The target was Prophage Lp2 protein 8 from Loigolactobacillus.

Target sequence: MKEDLETVIGYMGHRYKTFDPFVIAEKLNVQVEWQNFGERPIGETKYYPTMNGNKAPIILLNEKVRDRPERYFAMAHELGHVIEHEGLESYYEFNRRNRSKVEVEADTFAAHLLTNLFVEEHDRAANNYQELVWTYGFPKMSSY

Starting nanobody sequence: EVQLVESGGGLVQAGGSLRLSCVASGISIKFKLMAWYRQPPGNERDWVATIIGSLTFYADSVKGRFTVSRDNAKNTLYLQMNSLEPEDTATYYCWDYDDDIWGQGTLVTVSS

Every structure and outcome here was predicted, and none was measured.

The first candidate changed binder Tyr97 to Met (numbering each chain sequentially) and was a far poorer predicted binder. This CDR3 tyrosine had rested against target Pro139, and with methionine no reliable complex emerged. A flat ring probably suited the proline better than a flexible chain did.

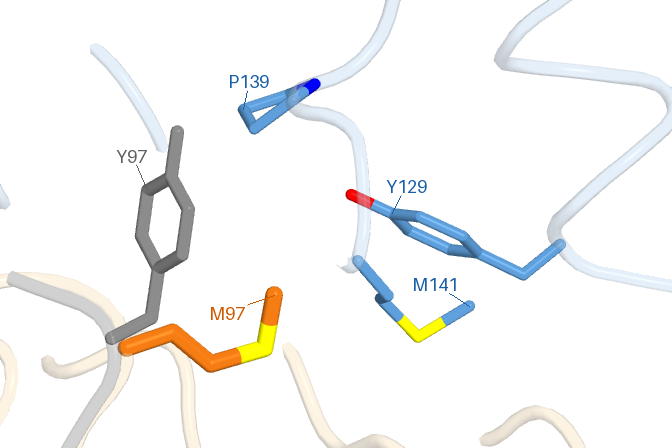
Tyr97 to Met, with the old side chain gray, the new one orange, and target Tyr129, Pro139 and Met141 blue. Each close-up shows one of several predicted models, with close polar atoms joined by dashes; the description keeps to bonds found in a majority of the models.

Changing Gly53 to Ile and Phe57 to His in CDR2 gave a much poorer predicted binder, with no dependable pose. Gly53 had grazed target Thr108 and His112, while Phe57 had lain against target Tyr129 and Leu132. Crowding by isoleucine or the greater polarity of histidine could have been responsible.

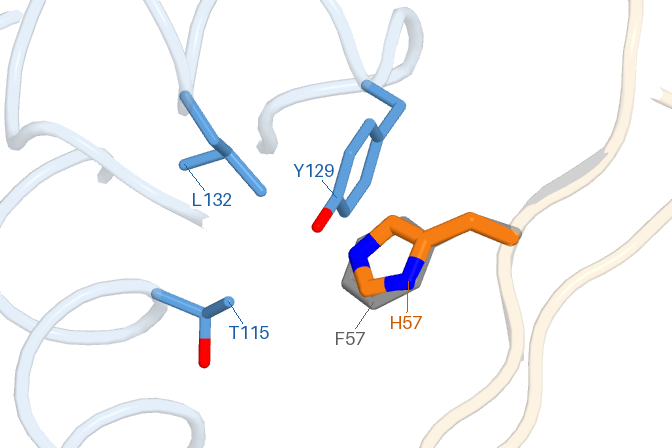
Phe57 to His, overlaid on the parent pose beside target Thr115, Tyr129 and Leu132.

Phe31 to Arg in CDR1, with Ile52 to Asp in CDR2, also made a far poorer predicted binder. The original residues had touched target Met1 and Ala111, respectively, and the candidate could not be placed reliably. Both changes put charges at nonpolar contacts, and target Asp107 may have repelled the aspartate.

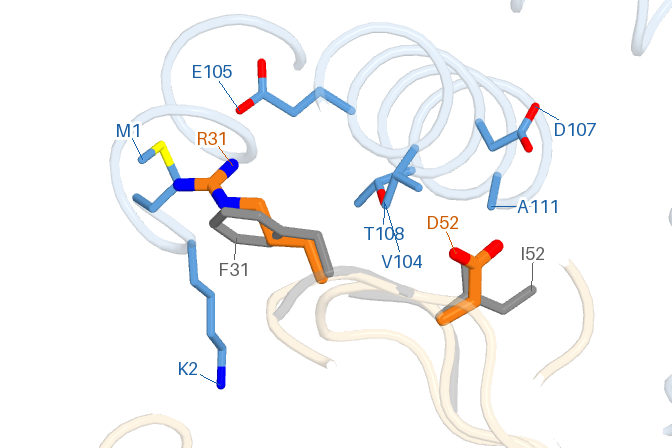
Phe31 to Arg and Ile52 to Asp, overlaid on the parent pose near target Met1, Asp107 and Ala111.

With Ile52 to Tyr and Asp99 to Leu, the nanobody was a far better predicted binder and became the parent sequence. Tyr52 kept the contact with target Ala111 and added Asp107, Phe138 and Pro139, while binder Thr50 now met target Tyr129 and Met141. Position 99 in CDR3 had no steady contact before or after. A ring covering more nonpolar surface was the likelier explanation, although neither change was tried alone.

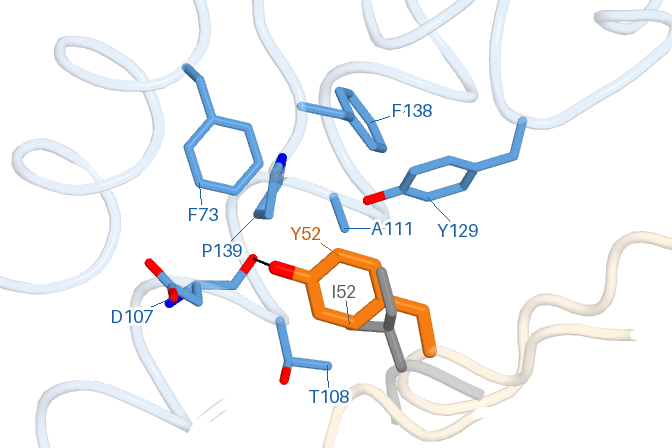
Ile52 to Tyr among target Phe73, Asp107, Ala111, Phe138 and Pro139.

Gly53 to Asn plus Phe57 to Val yielded a much poorer predicted binder than this new parent, with an uncertain pose. Valine probably could not span target Asn128, Tyr129 and Leu132 as phenylalanine had, and asparagine may have crowded target Thr108 and His112.

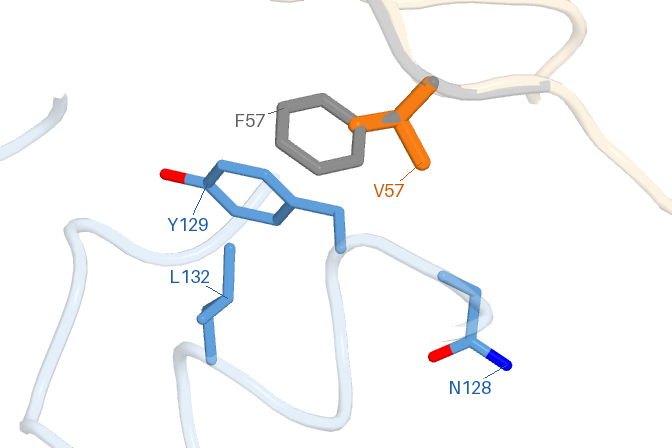
Phe57 to Val, overlaid on the parent pose beside target Asn128, Tyr129 and Leu132.

Phe31 to Leu, alone, produced a better predicted binder and was carried forward. Leucine retained the packing and backbone hydrogen bond with target Thr108 but gave up target Met1 and Lys2. Those contacts were apparently dispensable, though their loss did not explain the gain.

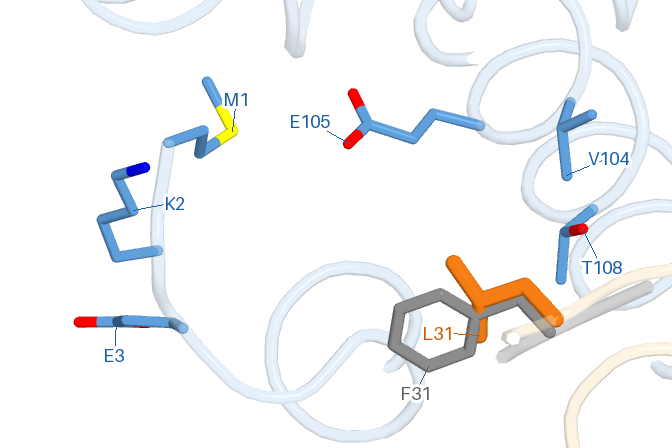
Phe31 to Leu near target Met1, Lys2 and Thr108.

A far poorer predicted binder came from Leu31 to Ile with Thr50 to Asp. Leu31 had contacted target Thr108, and Thr50 in CDR2 had touched target Tyr129 and Met141; afterward, no convincing complex remained. Burying a charge beside those two residues may have been costly, as may isoleucine's branch near the hydrogen-bonded backbone.

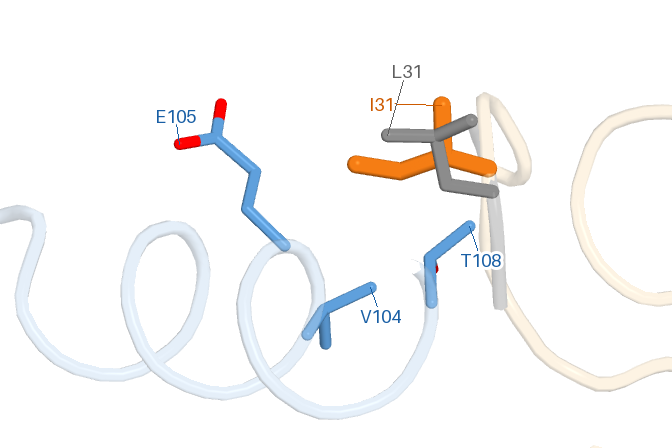
Leu31 to Ile beside target Val104, Glu105 and Thr108.

The candidate carrying Leu33 to Phe in CDR1 and Tyr58 to Lys in CDR2 was a much poorer predicted binder, lacking a reliable pose. Leu33 had nestled against target Pro139 and Met141, whereas Tyr58 had only brushed target Asn128. Excess bulk at 33 was a plausible but unproven cause.

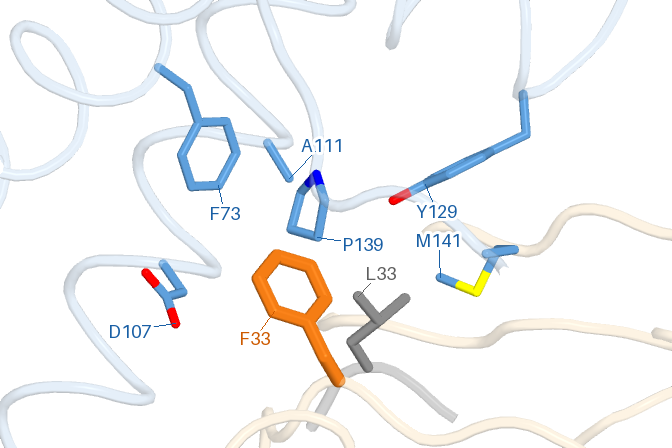
Leu33 to Phe near target Tyr129, Pro139 and Met141.

Leu31 to Thr and Tyr97 to Trp together made a poorer predicted binder. Threonine preserved the contacts with target Thr108. Tryptophan stayed on target Pro139, reached target Arg96 and Arg99, and hydrogen-bonded to the backbone of target Lys140. However, binder Tyr52 lost a contact with target Phe73, so the additions may have come at the expense of existing packing.

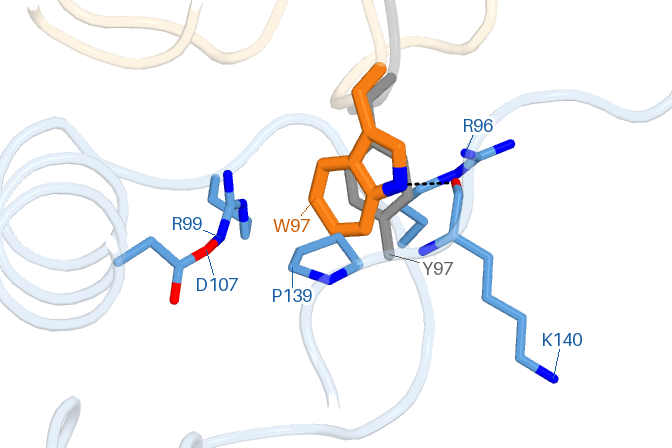
Tyr97 to Trp among target Arg96, Arg99, Pro139 and Lys140.

Changing Tyr52 to Phe and Ser54 to Gly in CDR2 gave a better predicted binder, which became the parent sequence. Phenylalanine touched the same target residues, Phe73, Asp107, Ala111, Phe138 and Pro139. Glycine lost serine's hydrogen bond to target Glu6 but kept the backbone bond to target His112. Removing a hydroxyl from mostly nonpolar surroundings may have helped, or glycine may have relaxed the loop.

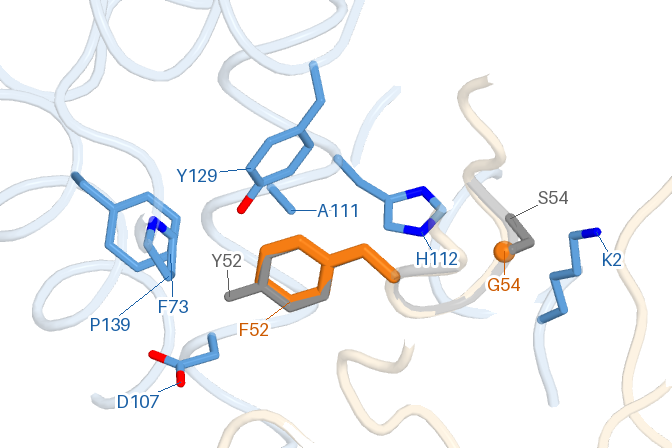
Tyr52 to Phe and Ser54 to Gly near target Phe73, Ala111, His112 and Pro139.

Tyr58 to Leu left predicted binding about the same and was not kept. Neither side chain made steady contact with the target, which probably explained the tolerance.

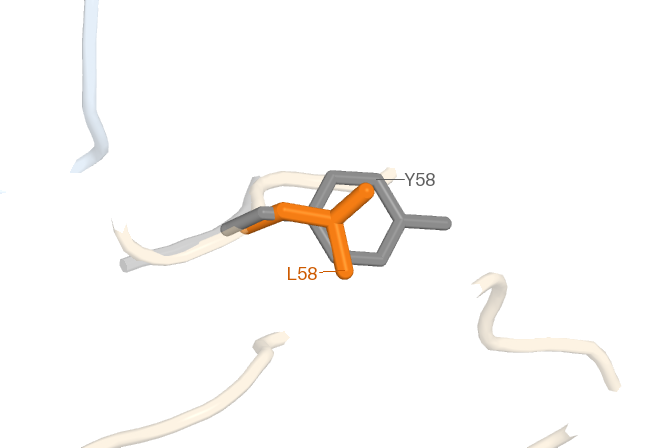
Tyr58 to Leu, with no target residue close enough to draw.

Lys32 to Arg in CDR1 gave a comparable predicted binder, so the parent sequence stood. Both long, positively charged residues leaned on target Val104 and seemed interchangeable there.

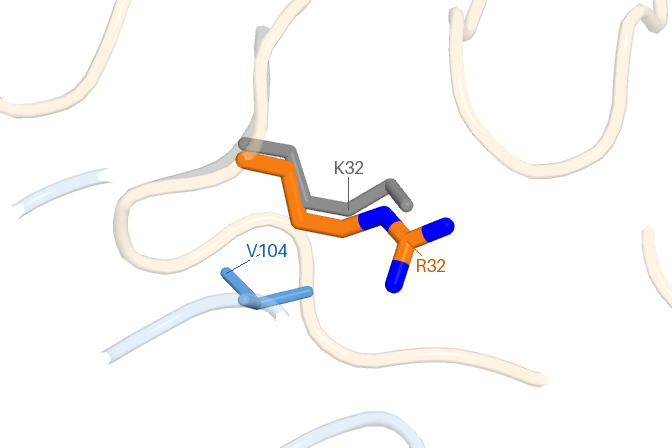
Lys32 to Arg beside target Val104.

Gly53 to Tyr with Tyr97 to Val resulted in a far poorer predicted binder. Tyr53 pressed against target Val104, Asp107 and Thr108 and hydrogen-bonded to Asp107, while position 97 traded target Pro139 for Met141. The pose shifted, and binder Leu31, Lys32 and Leu33 lost their respective contacts with target Thr108, Val104 and Pro139. The added ring may have displaced CDR1.

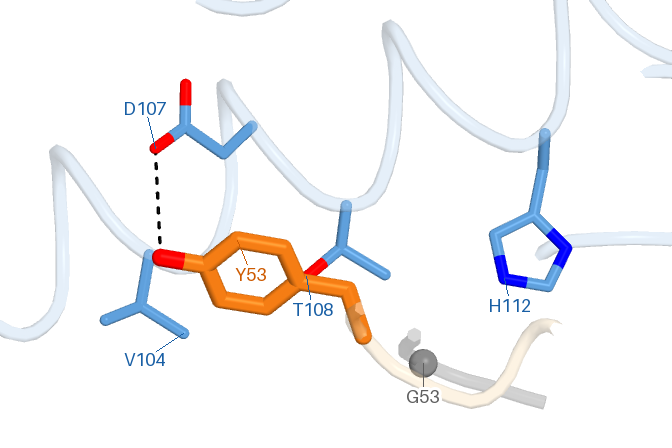
Gly53 to Tyr among target Val104, Asp107, Thr108 and His112.

After Gly54 to Asp and Trp95 to Arg, the nanobody was a poorer predicted binder. Asp54 kept the backbone bond to target His112 and added packing there. In CDR3, Arg95 still touched target Met141 and formed hydrogen bonds with target Ser142. Yet binder Tyr37 lost its own bond to Ser142, and binder Trp47 and Thr50 parted from target Tyr129 and Met141, respectively. The new polar contacts apparently did not compensate.

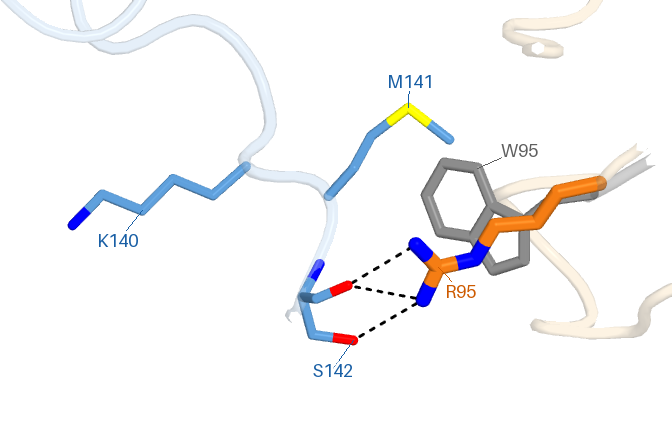
Trp95 to Arg beside target Lys140, Met141 and Ser142.

Ala35 to Ile in CDR1, paired with Trp95 to Tyr, made a much poorer predicted binder. Isoleucine packed against target Met141, which alanine had scarcely reached, but tyrosine lost tryptophan's contacts with target Met141 and Ser142. The smaller ring may have lacked the necessary reach, or isoleucine may have pushed it aside.

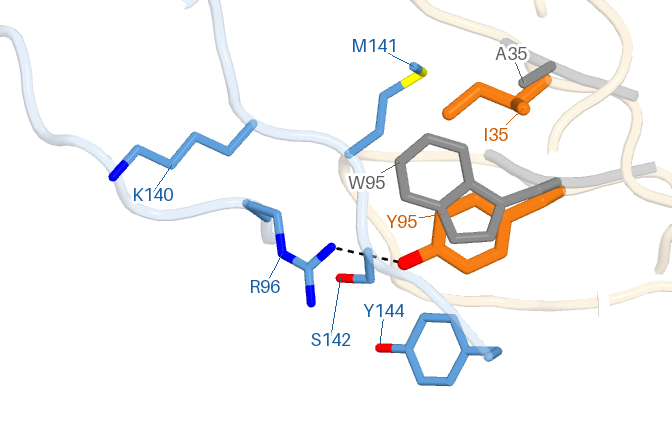
Ala35 to Ile and Trp95 to Tyr near target Met141, Ser142 and Tyr144.

The single change Phe52 to Arg gave a far poorer predicted binder that could not be positioned with confidence. The ring had sat among target Phe73, Asp107, Ala111, Phe138 and Pro139. Although arginine can pair with aspartate, this mostly hydrophobic patch seemed to favor an uncharged ring.

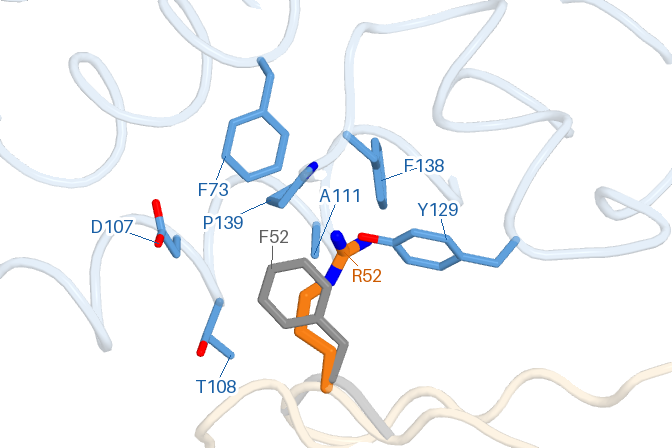
Phe52 to Arg, overlaid on the parent pose among target Phe73, Asp107, Ala111 and Phe138.

Combining Gly53 to Met with Tyr58 to Phe produced a much poorer predicted binder. Methionine packed against target Asp107, Thr108 and Ala111, while Phe58 only skimmed target Asn127 and Asn128. CDR1 lost contacts with target Thr108, Val104 and Met141, again suggesting that a side chain at 53 disturbed the neighboring loop.

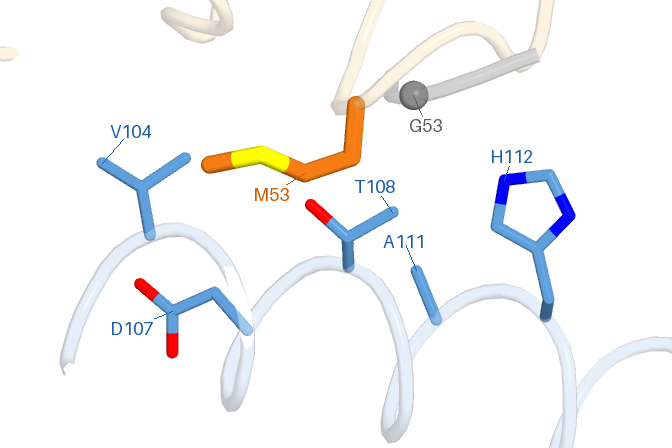
Gly53 to Met beside target Asp107, Thr108, Ala111 and His112.

Leu33 to Phe with Leu55 to Arg was likewise a far poorer predicted binder, without a trustworthy pose. Leu33 had covered target Pro139 and Met141, and Leu55 in CDR2 had lain along the target helix at Ala111, His112 and Thr115. Either extra bulk or a buried charge could have spoiled this fit.

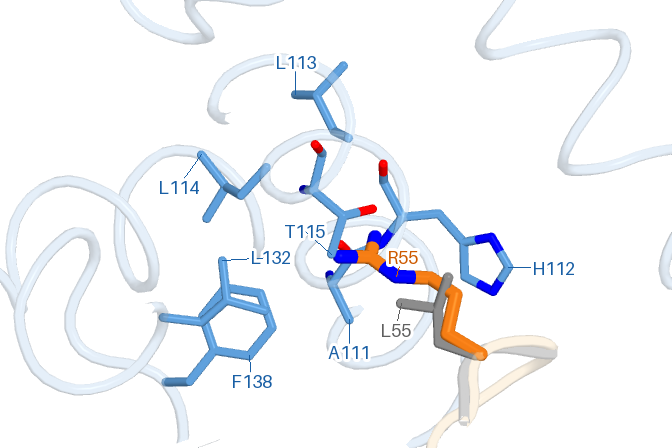
Leu55 to Arg, overlaid on the parent pose near target Ala111, His112 and Thr115.

The best design overall carried Phe31 to Leu, Ile52 to Phe, Ser54 to Gly and Asp99 to Leu. It was a far better predicted binder than the starting nanobody, with a confidently modelled interface.

Final sequence: EVQLVESGGGLVQAGGSLRLSCVASGISIKLKLMAWYRQPPGNERDWVATIFGGLTFYADSVKGRFTVSRDNAKNTLYLQMNSLEPEDTATYYCWDYDLDIWGQGTLVTVSS

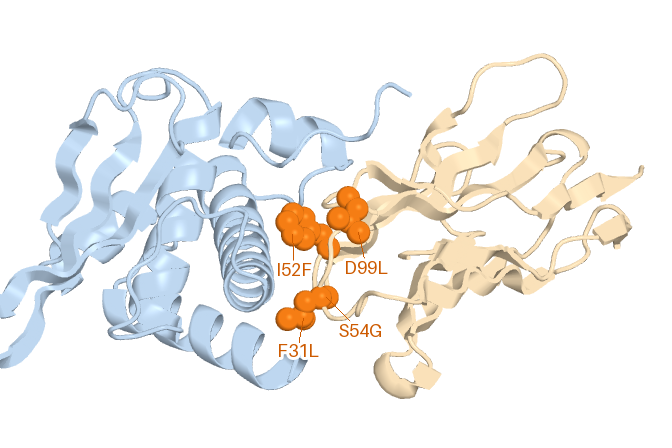
The final complex, with the target pale blue, the binder pale orange and the changed side chains as orange spheres.

Against this target, the predictions favored an aromatic ring at binder position 52, facing target Phe73, Ala111, Phe138 and Pro139. They favored retaining binder Leu33, Leu55 and the small, neutral Thr50, along with the rings of Phe57, Trp95 and Tyr97 against target Tyr129, Met141 and Pro139, respectively. Binder Leu31 and Gly54 held the target helix through backbone hydrogen bonds, while framework Tyr37, Arg45, Trp47 and Trp102 engaged the target's C-terminal tail. Binder position 32 tolerated arginine, and 58 tolerated leucine.

The predictions most directly disfavored arginine at binder position 52 and methionine at 97. Paired changes also argued, less conclusively, for keeping glycine at 53 and avoiding extra bulk at 33 or charge at 50 and 55.